# A nanobody against a helical face of a Pseudomonas chemotaxis protein

A helical surface sets a binder a mixed chemical problem. At this site on a Pseudomonas chemotaxis protein, leucines and alanines lay among glutamines, glutamates and lysines, so a nanobody had to cover nonpolar patches while accommodating the polar groups beside them. All complexes described here were predicted, and effects on binding were computed from their interfaces rather than measured.

Target sequence: MKVSLSVAGLARSNESEKNSDIGESDLSATIRQLLKLIRELKAQLAEKMAELQALMAQQGLDAETRQMRAQALQTEVGSLSGALSSANAQLVKVIREEGLSAEQSASIASLM

Starting nanobody: EVQLVESGGGLVQAGGSLRLSCVASGITFSGMAMAWYRQPPGNERDWVATIPGTYTDYADSVKGRFTVSRDNAKNTLYLQMNSLEPEDTATYYCWDILNNIWGQGTLVTVSS

This is the structural model for those sequences.
């Protein structure tokens, strides 16, 4: 067979393993899904911030090309930062709606 | 105004298949995090599947039988349901997690 596993397929397998602590928690499915989303957004934000840092350090790139690529990356960073803020707000709202204790909320923070 | 509208529900025999659609209107999908939930008769809403950015996650009871996908050009989220069982009978809802918008639901009845 000449078809190999894609990077996306490997990422899906690894993602299930990364979130096993969340999946095995006694938290509601809604909170578990919000925690997984927050982790994904944090990872994507970190990746885009690293790409921006690497772009600013790249030698031999003309200023116009650097500016254009930096603007695109900055737009992605802003979008991801906004999404992360919204996901955190949703998590707080669901925690309050479910009436979780301070101890349960601290447990959630350890999973973030 | 953002609205989500589910469709594709109906009566189906056990072992059958259905494909549900969730169409967003008024605003382009955030595209970042959507979910399917279901509410069996007389019960609370249960999580079915989530499709955040780079991965998809499923409740254990539907893994291998249900597949969520999206078509961002059409602002549509899909749920392909195969090998349906009577326990899958429920009203199915889509949720735009970051905007906290729910659809009105589509009824799926699986007869034995």
């Amino acid at each position: 067979m000449k078809v190999s596993l894609s990077v996306a397929g490997l990422a899906r397998s690894n993602e299930s393993e990364k979130n096993s602590d969340i999946g095995e928690s006694d938290l509601s499915a809604t909170i578990r899904q919000l925690l997984k989303l927050i982790r994904e957004l944090k990872a994507q934000l970190a990746e885009k911030m690293a790409e921006l840092q690497a772009l600013m350090a790249q030698q031999g790139l003309d200023a116009e090309t650097r500016q254009m690529r930096a603007q695109a990356l900055q737009t992605e960073v802003g979008s991801l930062s906004g999404a992360l803020s919204s996901a955190n707000a949703q998590l707080v709202k669901v925690i309050r709606e479910e009436g979780l204790s301070a101890e349960q909320s601290a447990s959630i923070a350890s999973l973030m | 105004e953002v609205q989500l509208v589910e469709s594709g529900g109906g009566l189906v025999q056990a072992g059958g298949s259905l494909r549900l659609s969730c169409v967003a209107s008024g605003i382009t999908f955030s595209g970042m995090a959507m979910a399917w939930y279901r509410q069996p008769p007389g019960n609370e809403r249960d999580w079915v599947a989530t499709i955040p950015g780079t991965y998809t996650d499923y409740a254990d009871s539907v893994k291998g039988r249900f597949t969520v996908s999206r078509d961002n050009a059409k602002n549509t989220l899909y749920l392909q349901m195969n090998s349906l069982e009577p326990e899958d009978t429920a009203t199915y809802y889509c949720w735009d997690i970051l905007n906290n918008i729910w659809g009105q639901g589509t009824l799926v009845t699986v007869s034995s």

Residues are numbered sequentially along each chain, not by an antibody scheme. Every mutation was made in the nanobody, and each design was compared with the baseline, the best design up to that point.

## CDR2 and the target's polar side chains

The first design carried Thr54Lys + Tyr55Pro + Asp57Asn. Thr54 had grazed target Glu40 and Tyr55 had packed against it, while Asp57 made a hydrogen bond to target Gln33 and a salt bridge to Lys36. The variant was predicted to bind far less avidly than the baseline. No reliable pose emerged. Proline removes the ring and constrains the backbone, which may have disturbed the loop, but no single mutation could be blamed.

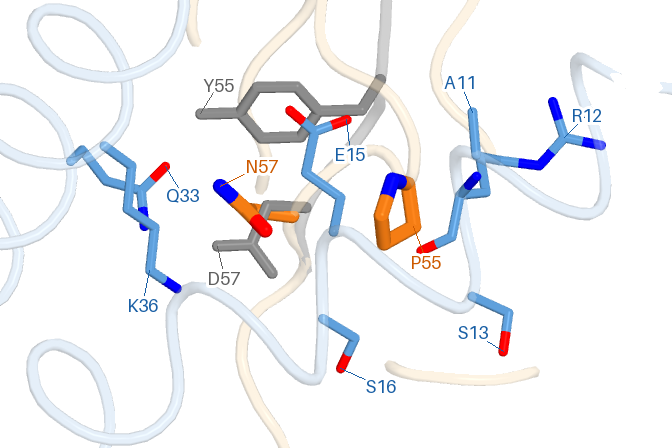
Asp57Asn and Tyr55Pro overlaid on the earlier pose near target Glu15, Gln33 and Lys36, with old side chains gray, new ones orange and target residues blue. Each close-up shows one of several predicted models, with close polar atoms joined by dashes; the description keeps to bonds found in a majority of the models.

Ala33Pro + Tyr55Asn + Asp57Tyr altered the same two CDR2 contacts, along with a CDR1 alanine that rested on target Leu37. Set against the baseline, its computed binding was far inferior. Again the complex could not be placed with confidence. Loss of the Tyr55 ring was one possible cause shared with the previous design.

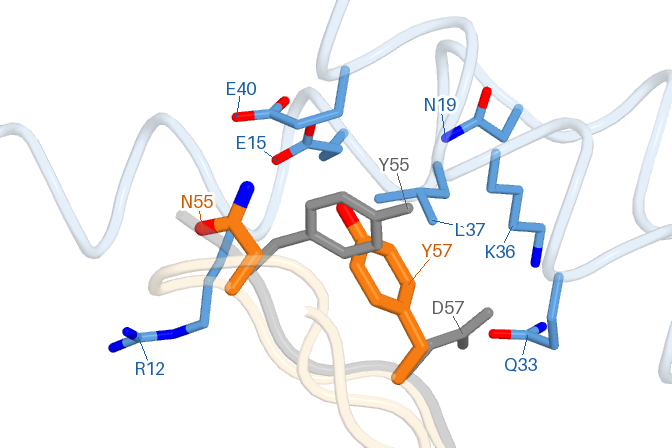
Asp57Tyr and Tyr55Asn overlaid on the earlier pose near target Gln33, Lys36, Leu37 and Glu40.

Thr54Gly removed only the side chain that brushed target Glu40. The predicted verdict was greatly reduced binding. There was no dependable pose, and so slight a contact hardly explained the loss. A second glycine beside the nanobody's Gly53 may have left the loop too flexible.

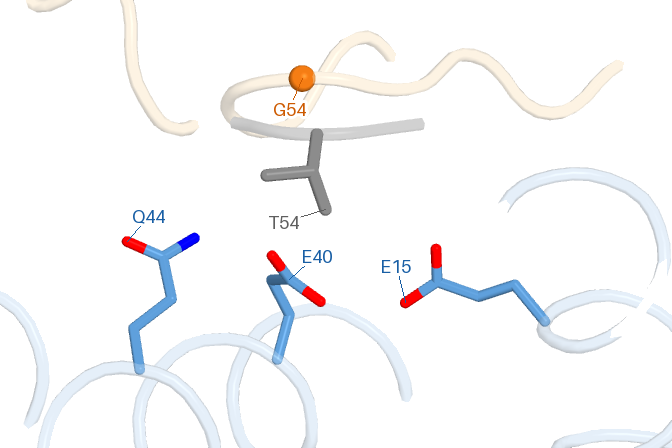
Thr54Gly overlaid on the earlier pose near target Glu15, Glu40 and Gln44.

Pro52Tyr enlarged a residue that only just reached target Leu37. The variant was expected to bind about as well as the baseline, and was not kept. Tyrosine lay against target Leu37, Leu41, Gln44 and Leu80. There was evidently room for a ring, although the cost of bringing a hydroxyl among leucines may have offset the added packing.

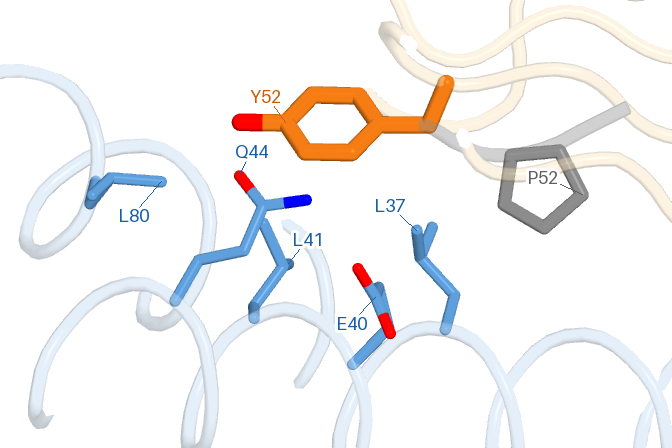
Pro52Tyr with target Leu37, Leu41, Gln44 and Leu80.

Gly53Arg added a long, cationic side chain where there had been no steady contact. In the modelled comparison its binding proved superior, and it became the baseline. Arginine donated a hydrogen bond to target Gln44, and the nanobody's Trp95 gained packing on target Gln90. Its reach, and perhaps the replacement of a flexible glycine, probably accounted for the benefit.

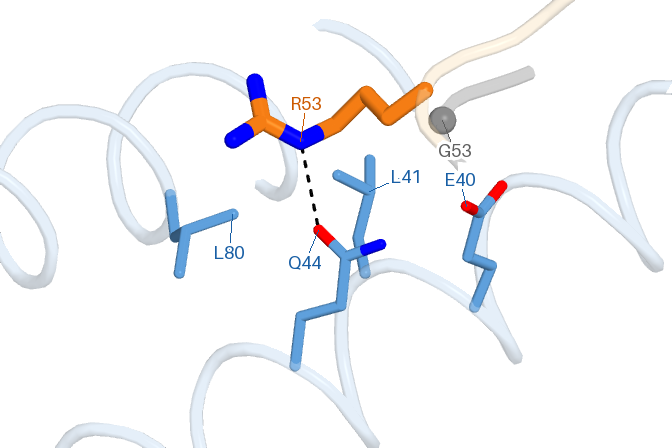
Gly53Arg with target Glu40, Leu41, Gln44 and Leu80.

## CDR3 and its neighboring loops

Leu98Phe changed the CDR3 residue lying over target Ala83, Ser86 and Ala87. The computed verdict was much reduced binding. The ring kept Ala83 and Ser86, left Ala87 and touched Leu37, while Thr54 gained a hydrogen bond to target Gln44. In this setting, the larger side chain may have sat less well on the shallow patch.

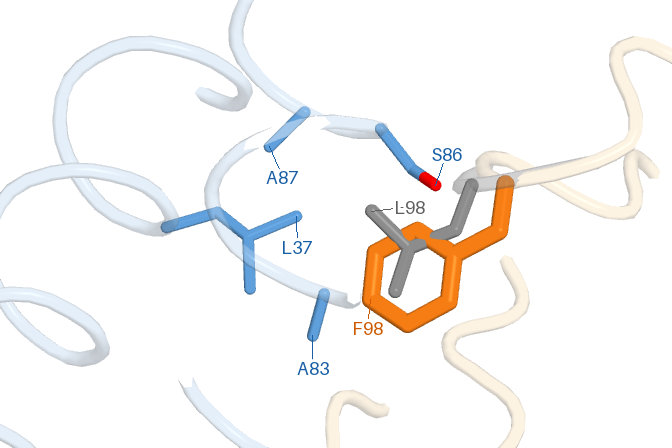
Leu98Phe with target Leu37, Ala83, Ser86 and Ala87.

Gly31Leu + Asn100Asp paired a position lacking steady contacts with an asparagine that packed against and hydrogen-bonded to target Gln90. The variant was predicted to bind more avidly than the baseline, and both mutations were carried forward. Asp100 gave up the hydrogen bond but kept the packing and formed a salt bridge with target Lys93. Elsewhere, Met32 met target Ser79 and Thr54 bonded to Gln44. The charge pair was an attractive explanation, though Leu31, still without a steady partner, could have helped by shaping CDR1.

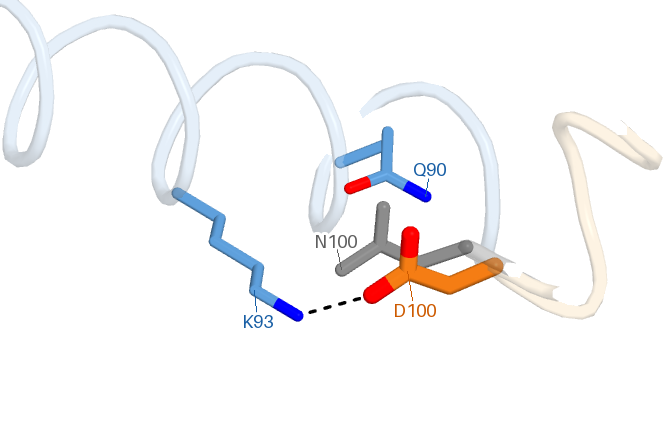
Asn100Asp with target Gln90 and Lys93.

Pro52Tyr + Asp57Leu replaced a proline now packed on target Leu37 and the aspartate that engaged target Gln33 and Lys36. Against the baseline, its predicted binding was markedly inferior. No trustworthy pose was obtained. Tyr52 had been neutral in an earlier background, but that did not establish Leu57 as the cause.

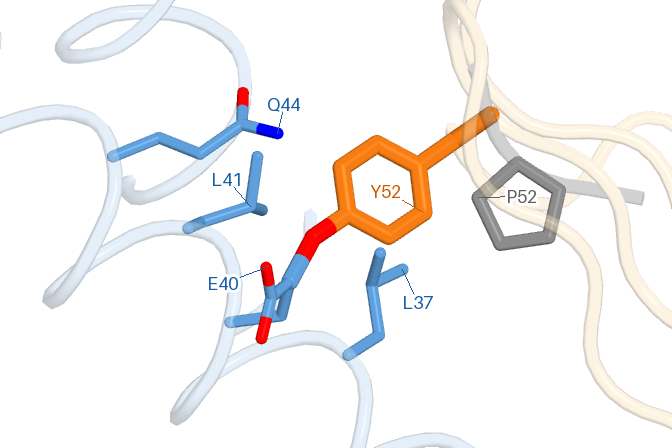
Pro52Tyr with target Leu37, Glu40, Leu41 and Gln44.

In Thr54His + Ile97Tyr, the threonine had hydrogen-bonded to target Glu40 and Gln44, and the isoleucine's backbone to target Gln90. The modelled verdict was sharply reduced binding. His54 retained Gln44 but not Glu40, while Tyr97 packed on target Gln33 and Leu37 without the backbone bond. Met32 also left target Ser79. Either bulky ring might have displaced its loop at the expense of well-aligned hydrogen bonds.

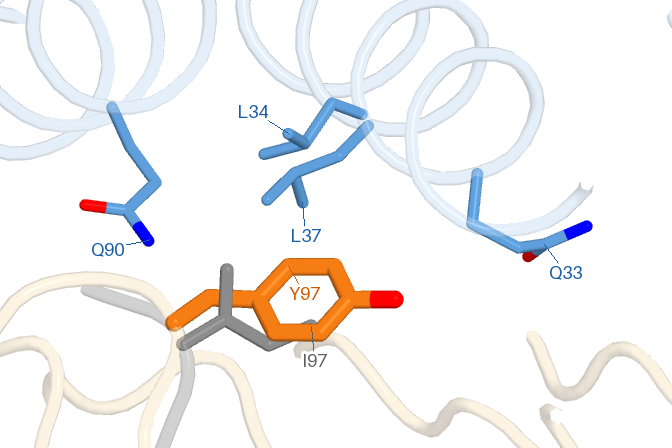
Ile97Tyr with target Gln33, Leu34, Leu37 and Gln90.

Leu98Phe was then made in the current baseline, where leucine still covered target Ala83, Ser86 and Ala87. The variant was expected to bind less avidly. Phenylalanine held all three contacts and added Leu37, but Pro52 lost Leu37 and Met32 lost target Ser79. The ring appeared to gain its contact at the other loops' expense.

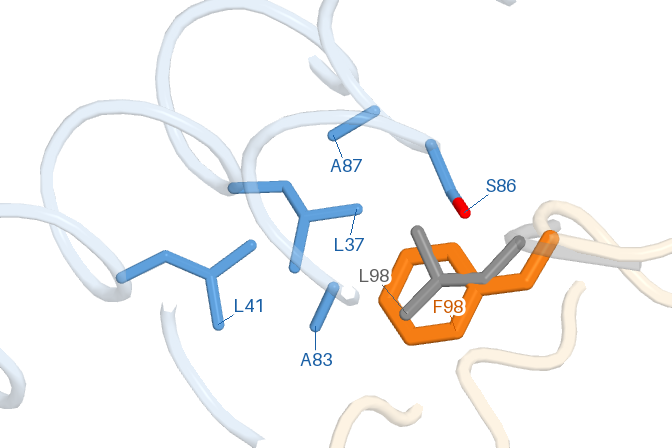
Leu98Phe with target Leu37, Leu41, Ala83, Ser86 and Ala87.

Ala33Leu + Trp95Ile enlarged the alanine on target Leu37 and shrank the tryptophan on target Thr30 and Gln90. Compared with the baseline, its computed binding was far inferior. Leu33 stayed on Leu37, which Leu98 now also touched, but Ile95 had no steady partner. Met32, Pro52 and Thr54 each lost a contact. Isoleucine was probably too short to replace the indole, and crowding at position 33 may have contributed.

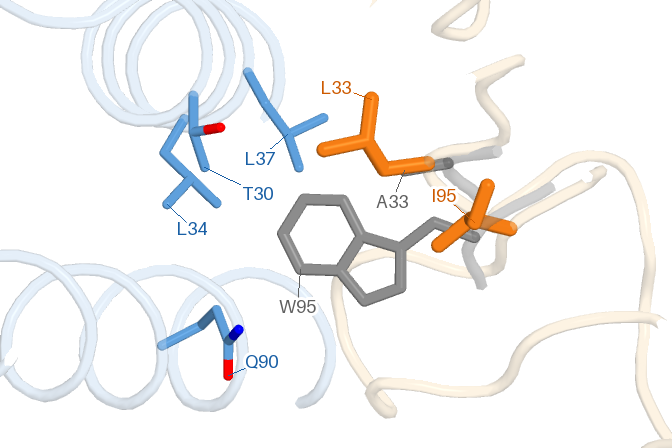
Ala33Leu and Trp95Ile with target Thr30, Leu34, Leu37 and Gln90.

## The leucine and alanine surface

Thr28Asn + Pro52Phe + Leu98Phe changed a threonine with no steady contact, the proline on target Leu37, and the leucine on target Ala83, Ser86 and Ala87. The predicted verdict was improved binding, and all three mutations entered the baseline. Phe52 spread across target Leu37, Leu41, Leu80 and Ala83, while Phe98 kept the leucine's partners and stayed off Leu37. Asn28 remained uninvolved. Arg53 now formed a salt bridge with target Glu76, and Tyr37 and Tyr55 gained packing, although Met32, Ala33 and Thr54 each gave up a contact. A wholly nonpolar ring at position 52 plausibly suited the leucines and let Phe98 settle differently, but its contribution was not isolated.

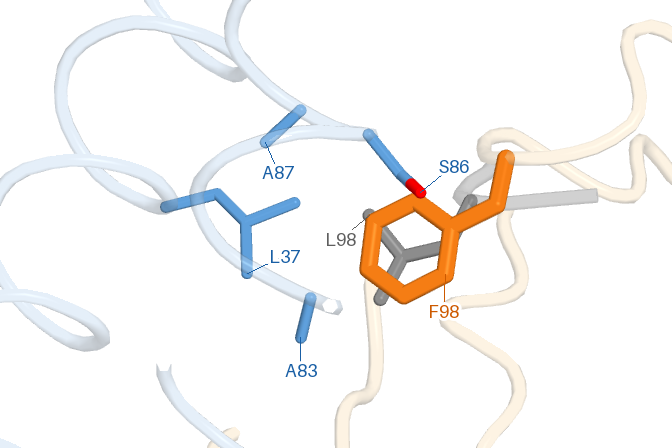
Leu98Phe with target Leu37, Ala83, Ser86 and Ala87.

Arg53Ser + Phe98Leu removed the arginine paired with target Glu76 and the ring over target Ala83, Ser86 and Ala87. The variant was predicted to bind much less avidly than the baseline. The nanobody shifted, leaving Leu98 on target Leu45 and Ala46 and Ser53 scarcely touching Gln74. Tyr37, Phe52 and Tyr55 all lost packing. The long cation may have helped hold the pose, though two residues had changed together.

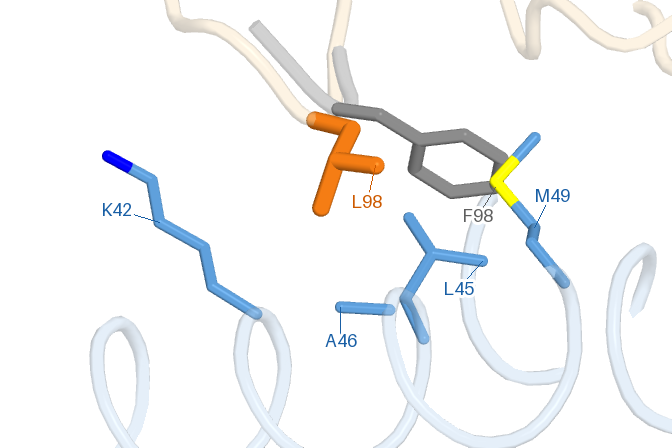
Phe98Leu with target Lys42, Leu45, Ala46 and Met49, the old binder overlaid on the new pose.

Ala33Tyr put a ring where alanine now only skimmed target Leu37. Set against the baseline, its modelled binding was greatly inferior. Tyr33 packed on target Leu37, Leu41 and Ala83, and Arg53 and Phe98 picked up Leu80 and Leu37 respectively. However, Phe52 lost Leu41 and Leu80, and Tyr37 lost its packing on Thr30. The new ring seemed to compete for surface that Phe52 already covered.

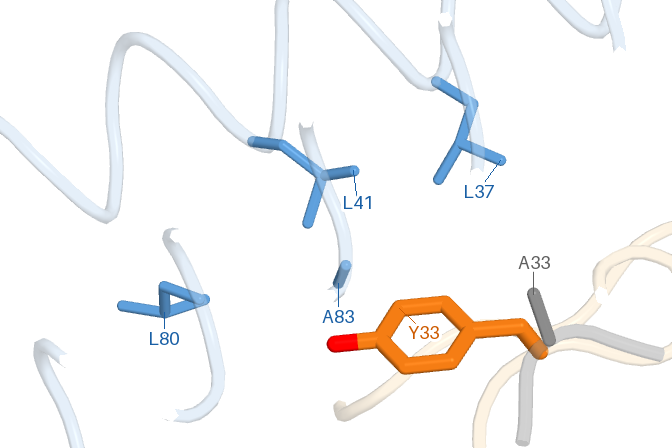
Ala33Tyr with target Leu37, Leu41, Leu80 and Ala83.

## The edges near the target's lysine and glutamates

Tyr55Phe + Asp57Met + Phe98Leu altered the tyrosine on target Leu37 and Glu40, the salt bridge to Lys36, and the ring on the alanine patch. The computed verdict was essentially unchanged binding, and the baseline stood. Phe55 packed on target Glu15 and Glu40, Met57 on Gln33 and Lys36, and Leu98 on the same patch as before. Among other small rearrangements, Asp100 was no longer close to the like charge of target Glu97. Neither the hydroxyl, the salt bridge nor the ring at position 98 appeared essential, which pointed to Arg53 as the more important loss in the shifted design.

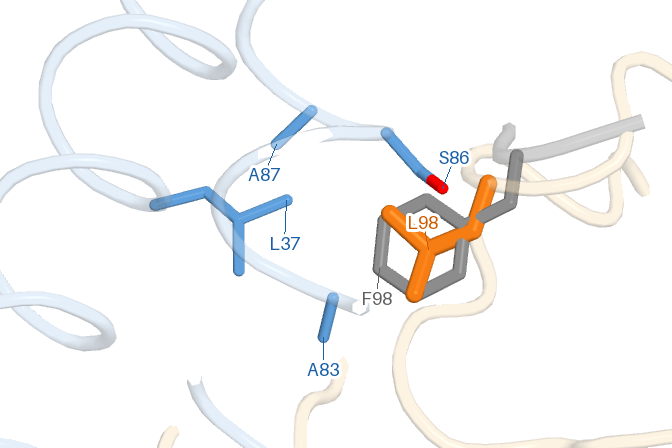
Phe98Leu with target Leu37, Ala83, Ser86 and Ala87.

Met32Ala + Asp57Leu trimmed a methionine that no longer had a steady contact and replaced the partner of target Lys36. The variant was expected to bind about as well as the baseline, and was not adopted. Ala32 found no partner, while Leu57 packed on target Gln33 and Lys36. Tyr55 hydrogen-bonded to the Lys36 backbone, and Arg53 packed on target Leu80. Lysine's hydrocarbon stem offers nonpolar surface, so packing may have compensated for the lost charge pair.

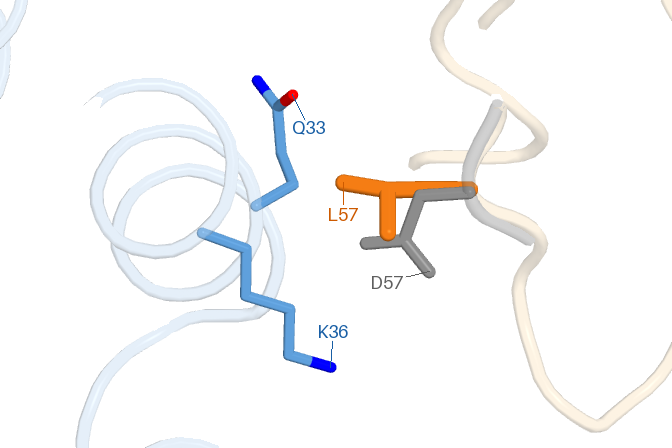
Asp57Leu with target Gln33 and Lys36.

Thr50Ser + Arg53Lys + Asp57Glu made conservative exchanges at the hydrogen bond to target Gln33 and the salt bridges to target Glu76 and Lys36. Against the baseline, its predicted binding was far inferior. No convincing pose was found, although every charge was preserved. Side-chain length and shape presumably mattered, but the three effects could not be separated.

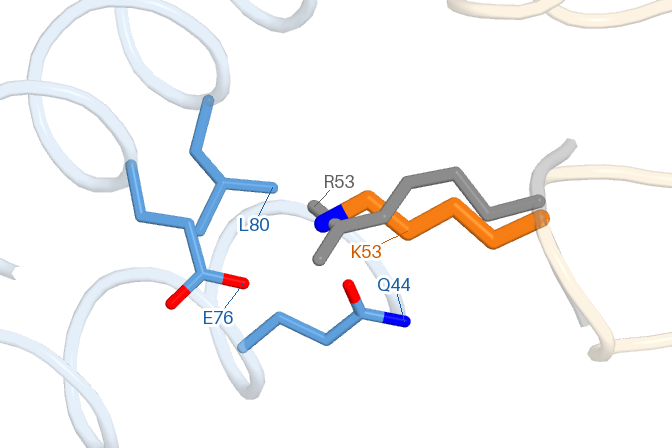
Arg53Lys with target Gln44, Glu76 and Leu80.

Leu31Lys + Asp57Leu changed a leucine that lightly touched target Ser79 and the aspartate paired with target Lys36. The modelled verdict was much the same binding, so the baseline remained. Lys31 was equally peripheral, Leu57 again packed on target Gln33 and Lys36, and the added Tyr55 and Arg53 contacts recurred. Both positions seemed to tolerate quite different chemistry in this background.

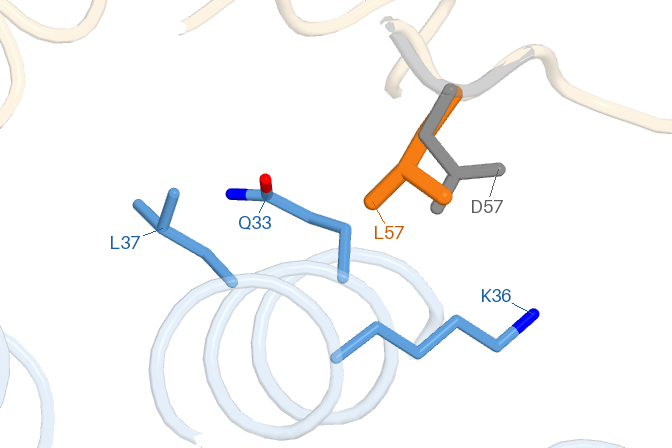
Asp57Leu with target Gln33, Lys36 and Leu37.

## The interface as a whole

The best design carried Thr28Asn + Gly31Leu + Pro52Phe + Gly53Arg + Leu98Phe + Asn100Asp. Its interface was modelled with confidence, and it was predicted to bind far better than the starting nanobody.

Final nanobody: EVQLVESGGGLVQAGGSLRLSCVASGINFSLMAMAWYRQPPGNERDWVATIFRTYTDYADSVKGRFTVSRDNAKNTLYLQMNSLEPEDTATYYCWDIFNDIWGQGTLVTVSS

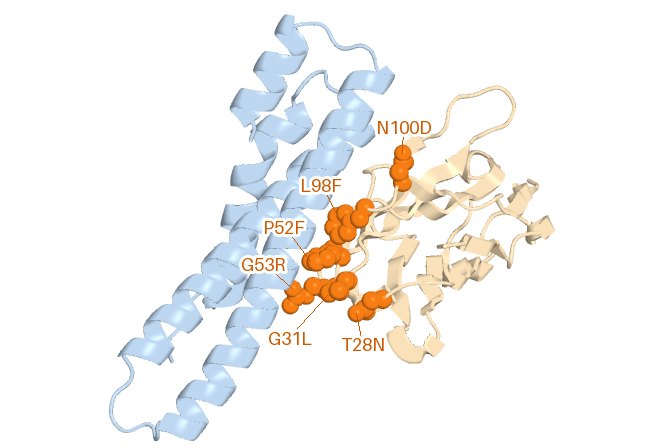
The final complex, with the target pale blue, the nanobody pale orange and side chains that differ from the start as orange spheres.

The predictions favored a nonpolar center with polar contacts around it. In the best design, Phe52 covered target Leu37, Leu41, Leu80 and Ala83, while position 98 lay on Ala83, Ser86 and Ala87. Leucine served there in several backgrounds, but phenylalanine succeeded only alongside Phe52 and Asn28. At the edges, the models favored arginine at 53, within reach of target Gln44 or Glu76, and aspartate at 100 beside Lys93, despite nearby Glu97.

Every successful design also kept Thr54, an aromatic ring at 55 against target Glu40, Trp95 near Thr30, and Ile97 with its backbone bond to Gln90. Tyr37, Trp47 and Thr50 completed the contact with target Ala29, Thr30 and Gln33. Position 57 accepted aspartate, leucine or methionine against Lys36 once the center was filled.

The predictions argued against bulk at position 33, glycine at 54, and combinations that replaced Arg53 or removed the rings at 55 or 95. Extra contacts brought no predicted gain when they displaced a neighbor already suited to the same surface.